Designing a minibinder for a Phaeobacter italicus transcriptional regulator

The target was the anaerobic benzoate catabolism transcriptional regulator from Phaeobacter italicus.

Target sequence: MPHEIDIYVGTMIRQTRRLRGMSQKQLANEIGIKFQQVQKYEAGANRVSASRLWQIANVLEMPLVELFPAANGPETGPTELSPAETRLLLAYRGCDSAGQNAINRVVEGVNALLPALAE

Starting binder sequence: SEAEKLRKVERTANYVIEGLKVWQAKPTKKNIVAAAVVIVIILSKFAKKYAERLVRLLKPHLSPQVRAELIAELREDPKNADYVRILQ

Computed backbone of the complex, before any changes:
């Protein structure tokens, strides 16, 4: 049965992979395994060896330690981004400051209106 | 009141239109995607009738590139079919 930490690690792999715009198949190819193994890792169904975690962290260009919760365990599970949120984050990072400021202004203006619309 | 909610939809449209002016002035791939995805996220926050009203208000302000990308993004979820129809 999946251990809580294995589930956390799998979620971090999936989230970071998606933020890099990588498919599961692309990640599997980069580290030399079948894509079904990546699926199992991301679901927390298979334990990931330390050497494999090192490879994954390097391919995803992330510090290895960020795959793990804080030493006292997770206070909450990792937040998974929707596909739309992921695409927005990637677009935001690629926009110049004017484009980023436009996103910020739209979000701030609309958020000020949303409480009234929820009623 | 219904009238108040429709005014807020119009104000939302105005915020989005101002953002569109910026993204469409320099229509890089990233700006086109940003414009489309911001609209998709905003539409998800509204009840369907207000979201349809918002789509109608935005349509004349969409560049061809942003409109095409918005349609592609909306088609990812079949629940958005009515919005796609309005945009076509």
């Amino acid at each position: 049965m999946p251990h809580e930490i294995d589930i956390y690690v799998g979620t971090m792999i999936r989230q970071t992979r998606r933020l890099r715009g990588m498919s599961q198949k692309q990640l599997a190819n980069e580290i030399g395994i079948k894509f079904q193994q990546v699926q199992k890792y991301e679901a927390g169904a298979n334990r990931v060896s330390a050497s494999r975690l090192w490879q994954i962290a390097n391919v995803l260009e992330m510090p290895l330690v960020e795959l793990f919760p804080a030493a006292n365990g997770p206070e909450t599970g990792p937040t998974e981004l929707s596909p739309a949120e992921t695409r927005l984050l990637l677009a935001y990072r690629g926009c110049d400051s004017a484009g980023q400021n436009a996103i910020n202004r739209v979000v701030e203006g609309v958020n000020a209106l949303l409480p009234a619309l929820a009623e | 009141s219904e009238a108040e909610k429709l005014r807020k939809v119009e104000r939302t449209a105005n915020y989005v239109i101002e953002g569109l002016k910026v993204w469409q002035a320099k229509p890089t791939k990233k700006n086109i995607v940003a414009a489309a995805v911001v609209i998709v996220i905003i539409l998800s926050k509204f009840a369907k009738k207000y979201a349809e009203r918002l789509v109608r208000l935005l349509k004349p302000h969409l560049s061809p590139q942003v409109r095409a990308e918005l349609i592609a993004e909306l088609r990812e979820d079949p629940k958005n079919a009515d919005y796609v129809r309005i945009l076509q």

Every structure here was predicted, and every verdict on binding was computed from those structures rather than measured.

The first candidate put tyrosine in place of Lys26, in a binder loop, and computed binding stayed about level. The lysine had formed a salt bridge with the target's Asp96, while tyrosine found no lasting partner, so that bridge seemed dispensable. The starting design remained the template, the best design so far, on which each new candidate was built.

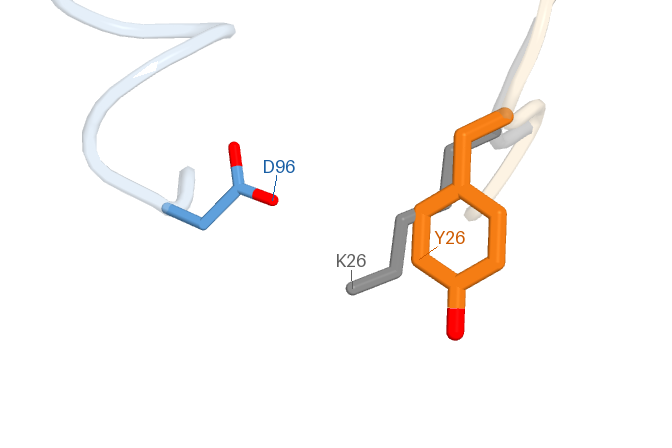
Tyrosine (orange) in place of the binder's Lys26 (gray), with the target's Asp96 (blue). In every panel, a dashed line is a polar contact in that particular model; only those that persist from model to model count as bonds in the text.

With asparagine in place of Lys30, in the binder's second helix, computed binding went up sharply. Both side chains lay against the target's Gly94, but asparagine also hydrogen-bonded to its backbone, which glycine leaves unusually accessible. The binder's Ala34 gained contact with the target's Ile103 too. This candidate became the template.

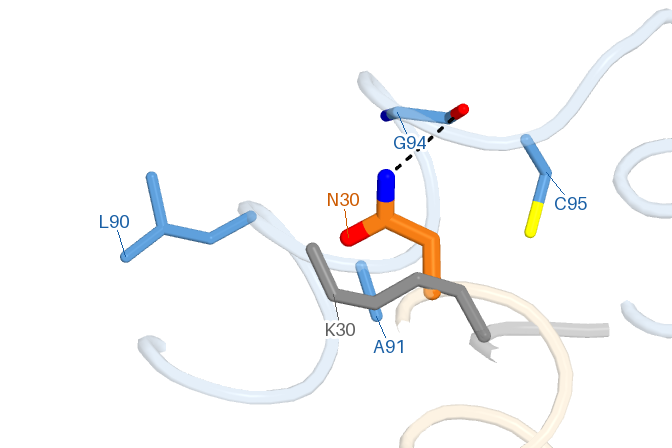
Asparagine in place of the binder's Lys30, with target residues Leu90, Ala91, Gly94 and Cys95.

Next came serine in place of Trp23 in the binder's first helix, with tryptophan in place of Phe46 in a loop. This was expected to be a much weaker binder and was dropped. Trp23 had hydrogen-bonded to the target's Gly99 backbone and covered its Ala102 and Ile103; little serine kept none of that. The new Trp46 still met the target's Leu114 and Leu117, so losing Trp23 was the likelier cause, though neither mutation was tested alone.

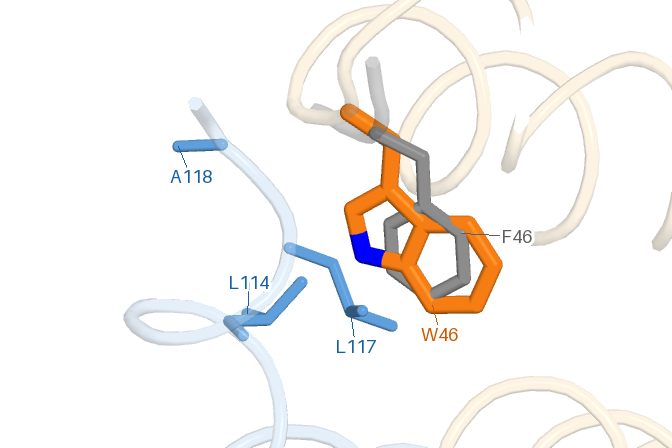
Tryptophan in place of the binder's Phe46, with target residues Leu114, Leu117 and Ala118.

Leucine in place of the binder's Asn30 left computed binding about the same. It gave up the hydrogen bond but rested against the target's Ala91 and Gly94. Perhaps nonpolar contact compensated, or perhaps the earlier gain came mostly from removing the long, charged lysine. The template kept asparagine.

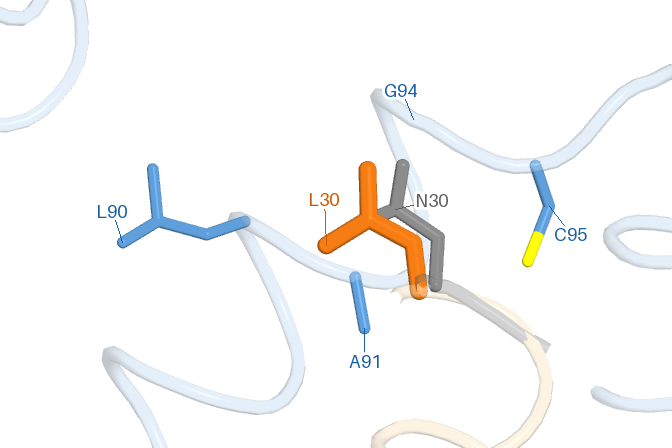
Leucine in place of the binder's Asn30, with target residues Leu90, Ala91, Gly94 and Cys95.

Further along the binder's second helix, valine in place of Ile41 made little difference to computed binding. Isoleucine had touched the target's Ala84 and Leu88, whereas valine touched its Ala84 and Glu85. A slightly smaller branched side chain apparently sufficed, but Ile41 stayed.

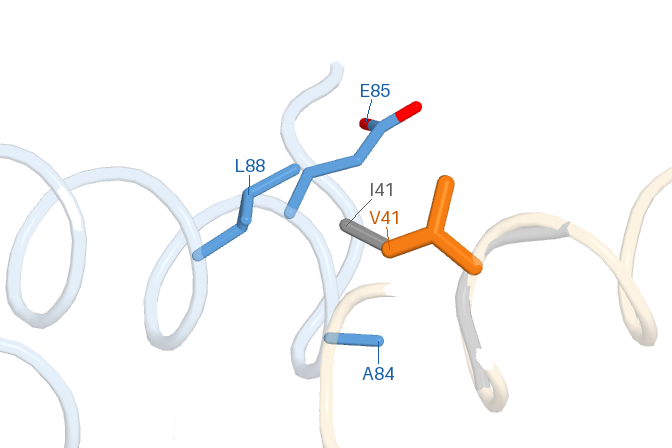
Valine in place of the binder's Ile41, with the old binder overlaid on the new pose beside target residues Ala84, Glu85 and Leu88.

Another candidate paired alanine in place of Val9, in the binder's first helix, with asparagine in place of Glu73, in its fourth. Computed binding held steady. Position 9 lost touch with the target's Leu117, and position 73 traded a salt bridge to the target's Arg87 for a hydrogen bond. The binder's Glu76 formed its own bridge to that arginine, possibly compensating. Neither mutation was kept.

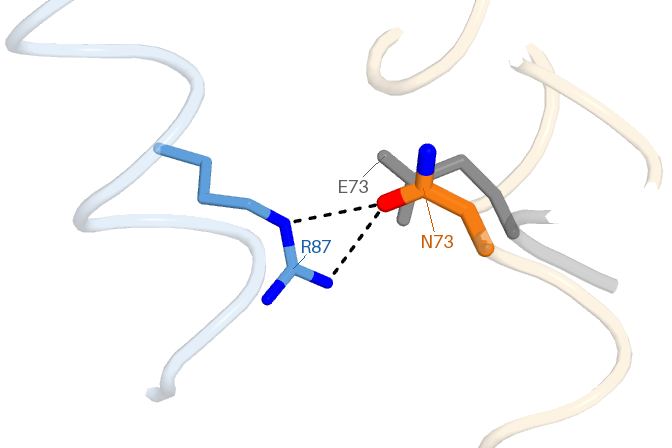
Asparagine in place of the binder's Glu73, with the target's Arg87.

Serine in place of Lys8 and leucine in place of Val38, on the binder's first and second helices, gave what was expected to be a stronger binder. Among target residues, Lys8 had touched Leu113, Ala116 and Leu117, and serine retained only the last. Leucine, however, extended valine's contact with the target's Ile103 to its Leu88 and Val106. Better filling of that hydrophobic patch was a plausible reason, although the two effects could not be separated. Both mutations entered the template.

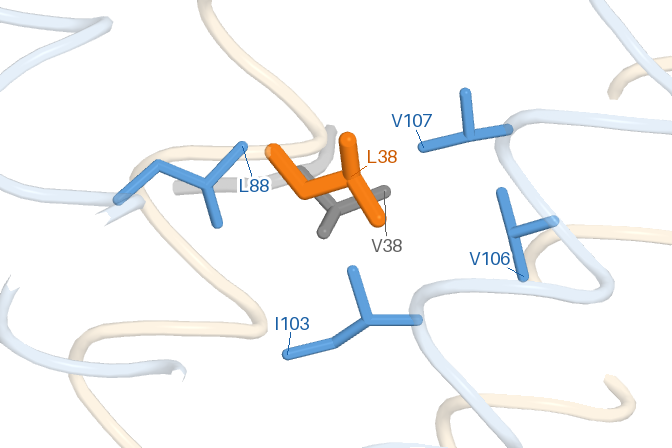
Leucine in place of the binder's Val38, with target residues Leu88, Ile103, Val106 and Val107.

With glutamate in place of Lys5 in the binder's first helix and alanine in place of Ile42 in its second, computed binding went down steeply. Position 5 merely grazed the end of the target chain either way. Ile42 had brushed the target's Val106 and Val110, and alanine did not. Such light contacts hardly explained so large a drop; either the charge reversal or the lost hydrophobic bulk could have mattered. The pair was discarded.

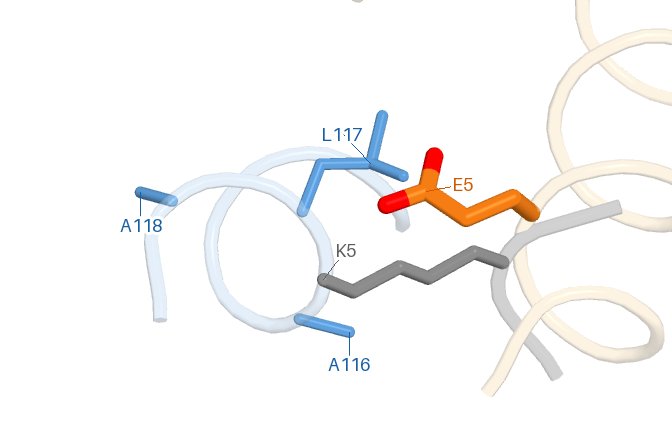
Glutamate in place of the binder's Lys5, with target residues Ala116, Leu117 and Ala118.

A candidate with tyrosine in place of the binder's Asn30 was expected to bind about as well as the template. The ring lay against the target's Gly94 and Cys95 without the backbone hydrogen bond. Three quite different uncharged residues had now performed similarly here, which suggested that removing lysine was what counted. Asparagine remained.

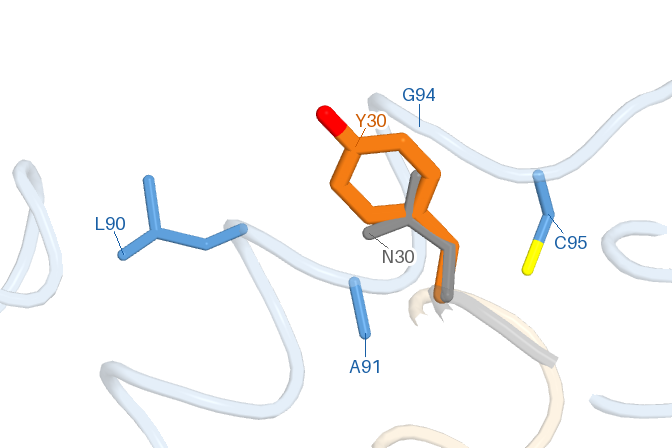
Tyrosine in place of the binder's Asn30, with target residues Leu90, Ala91, Gly94 and Cys95.

Methionine in place of Gly19, in the binder's first helix, sent computed binding far down. Glycine had sat just within reach of the target's Ala102 and Val106, and with methionine the complex could not be reliably modelled. Probably the helices approached too closely here to admit a long side chain. The template kept glycine.

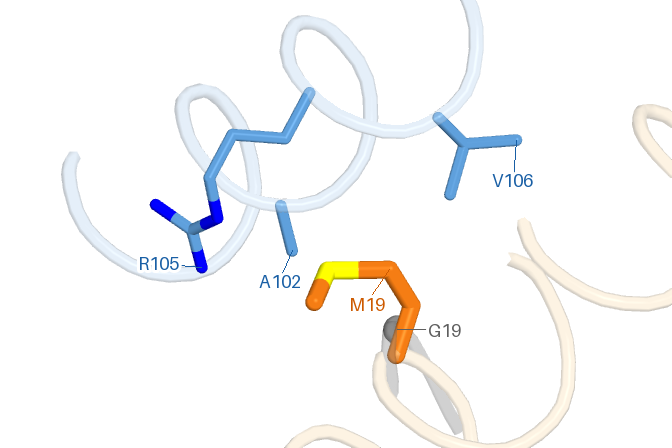
Methionine in place of the binder's Gly19, with target residues Ala102, Arg105 and Val106.

Arginine in place of Ala47, in a binder loop, scarcely moved computed binding. Alanine had no consistent contact, and arginine only skimmed the target's Glu119. Opposite charges meeting loosely at a chain end apparently added little, and the mutation was left behind.

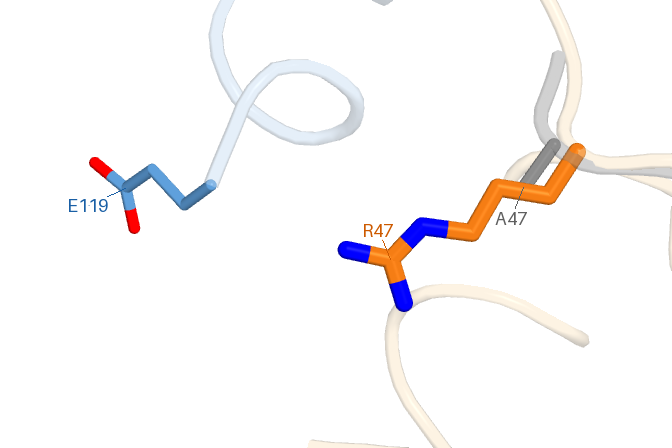
Arginine in place of the binder's Ala47, with the target's Glu119.

Next door, with methionine in place of the binder's Phe46, computed binding went up. In this template phenylalanine had contacted only the target's Leu117, while methionine reached its Leu114 as well. The binder's Lys5 and Val9 also settled against the target's Leu117, and the binder's Tyr15 against the target's Val110. A flexible hydrophobic chain may have fitted these leucines better than a rigid ring. Met46 was carried forward.

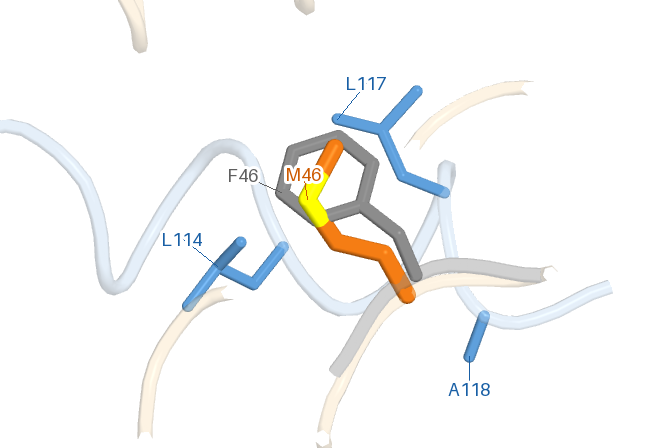
Methionine in place of the binder's Phe46, with target residues Leu114, Leu117 and Ala118.

Leucine in place of the binder's Asn30 then returned, alongside serine in place of its Ile41, and the result was expected to be a far weaker binder. Leucine again lacked the hydrogen bond to the target's Gly94. Serine lost isoleucine's hold on the target's Ala84, Glu85 and Leu88, and neighbors along the second helix lost contacts too. Since Leu30 alone had been harmless in an earlier template, suspicion fell on the small, polar Ser41. Neither was adopted.

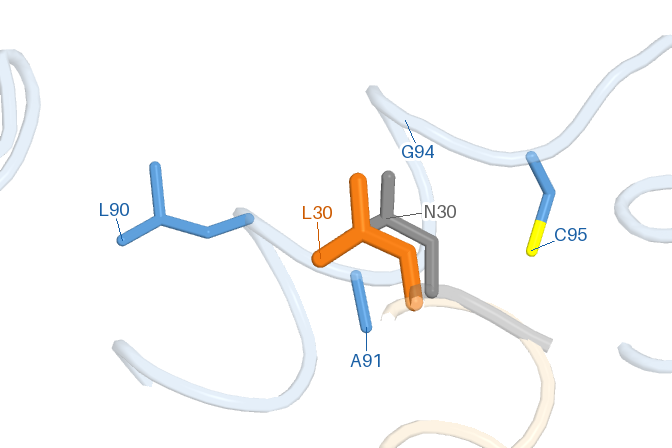
Leucine in place of the binder's Asn30, with target residues Leu90, Ala91, Gly94 and Cys95.

Serine in place of Ala34, in the binder's second helix, left computed binding essentially unchanged. Both small residues touched the target's Ile103, and the added hydroxyl made no new bond to the target. Alanine stayed.

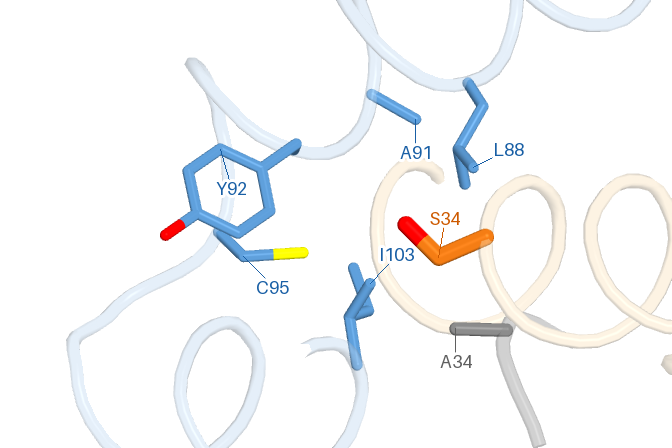
Serine in place of the binder's Ala34, with target residues Leu88, Ala91, Tyr92, Cys95 and Ile103.

On the binder's first helix, leucine in place of Ser8 came with isoleucine in place of Thr12, and computed binding was much as before. Position 8 still met the target's Leu117, while position 12 added the target's Leu113 to its contact with Val110. The binder's Met46 lost touch with the target's Leu117, however, perhaps offsetting any benefit. The template did not change.

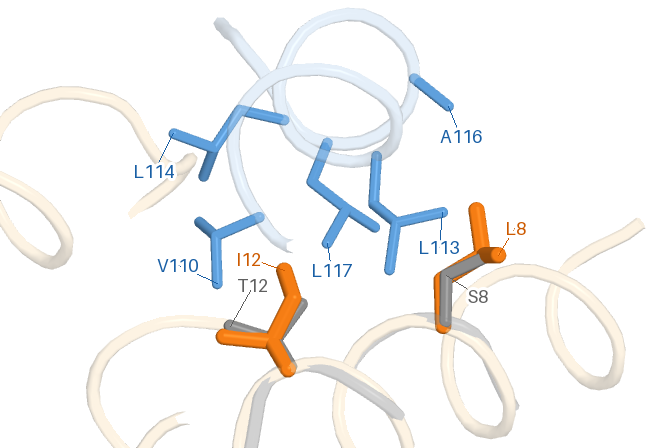
Isoleucine in place of the binder's Thr12 and leucine in place of its Ser8, with target residues including Val110, Leu113 and Leu117.

With histidine in place of the binder's Trp23 and methionine in place of its Ala34, computed binding went down a long way. Histidine preserved the hydrogen bond to the target's Gly99 but lost its Ala102. Methionine spread beyond the target's Ile103 to its Leu88, Ala91, Tyr92 and Cys95, while the binder's Asn30 and Val37 lost contacts. The smaller ring, crowding by methionine, or both could have been responsible. Touching more residues was no guarantee of a better fit, and both mutations were set aside.

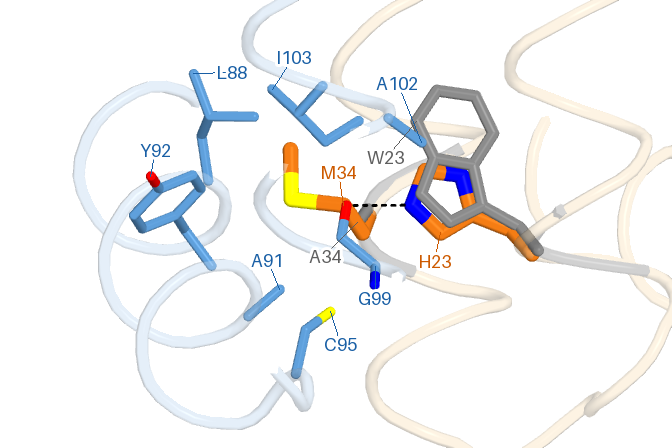
Methionine in place of the binder's Ala34 and histidine in place of its Trp23, with target residues including Tyr92, Gly99, Ala102 and Ile103.

A candidate with serine in place of Val37 in the binder's second helix and tryptophan in place of Tyr50 in its third was expected to be a stronger binder. Serine kept the target's Ala84 and Leu88 but released its Arg87, and tryptophan, like tyrosine, leaned on the target's Leu117. Elsewhere the binder's Val33, Val40 and Lys5 gained contacts with the target's Arg87, Ala84 and Glu119 backbone respectively, while the binder's Leu38 lost the target's Ile103. That hinted at a modest reseating, attributable to neither mutation alone. Both were kept.

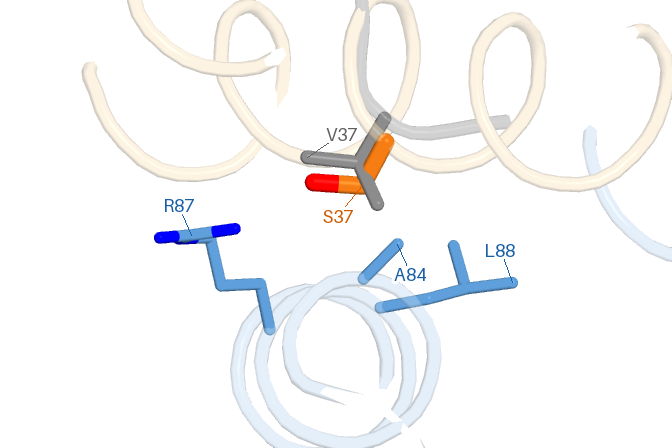
Serine in place of the binder's Val37, with target residues Ala84, Arg87 and Leu88.

Lysine in place of the binder's Ala47 brought no appreciable change in computed binding. Either residue touched the target's Glu119 and made a backbone-to-backbone hydrogen bond with its Leu117, a bond that needs no particular side chain. The binder's Lys5 lost its hydrogen bond to the target's Glu119, and the template kept alanine.

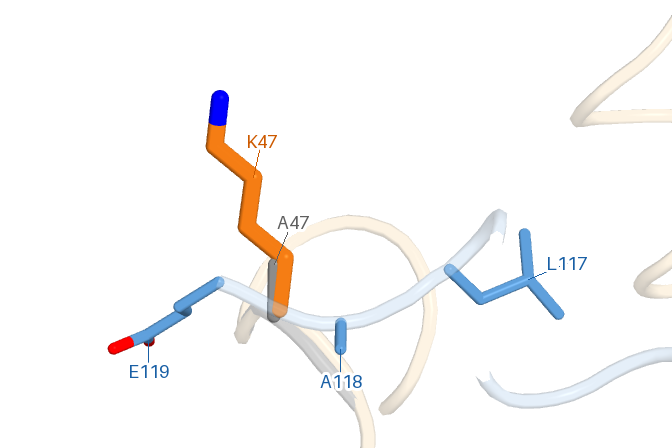
Lysine in place of the binder's Ala47, with target residues Leu117, Ala118 and Glu119.

The best design overall therefore carried Ser8, Asn30, Ser37, Leu38, Met46 and Trp50. Its interface was confidently predicted, and it was expected to be a far stronger binder than the starting design.

Final binder sequence: SEAEKLRSVERTANYVIEGLKVWQAKPTKNNIVAAASLIVIILSKMAKKWAERLVRLLKPHLSPQVRAELIAELREDPKNADYVRILQ

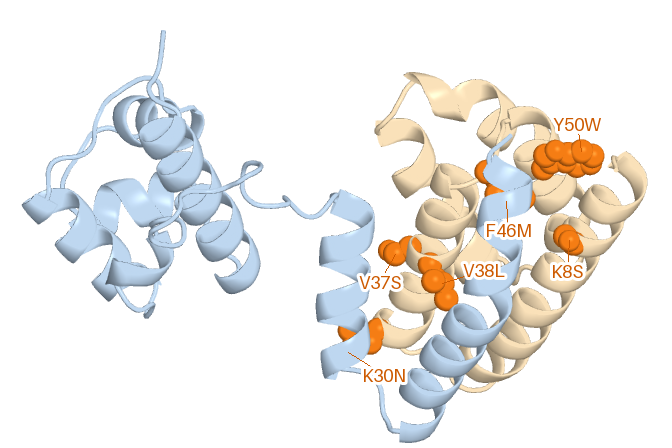
The whole final complex, with the target pale blue, the binder pale orange and side chains that differ from the start as orange spheres.

So what did this target want from a binder? The predictions favored a largely hydrophobic face, formed by the binder's first two helices and the following loop. On that face they favored tryptophan at 23 against the target's Gly99, Ala102 and Ile103; leucine at 38 and isoleucine or valine at 41 around the target's Leu88; and flexible methionine at 46 against the target's Leu114 and Leu117. Beside the target's Gly94, binder position 30 did well with uncharged asparagine, leucine or tyrosine. The binder's Leu38 was supported only together with Ser8, and Ser37 only together with Trp50.

The predictions argued against lysine at binder position 30 and against a side chain as bulky as methionine at 19. Less certainly, because those mutations came in pairs, they discouraged shrinking the binder's Trp23, cutting Ile41 to serine or Ile42 to alanine, putting methionine at 34, and reversing the charge at 5. Altering charges at binder positions 26, 47 and 73 did little to computed binding.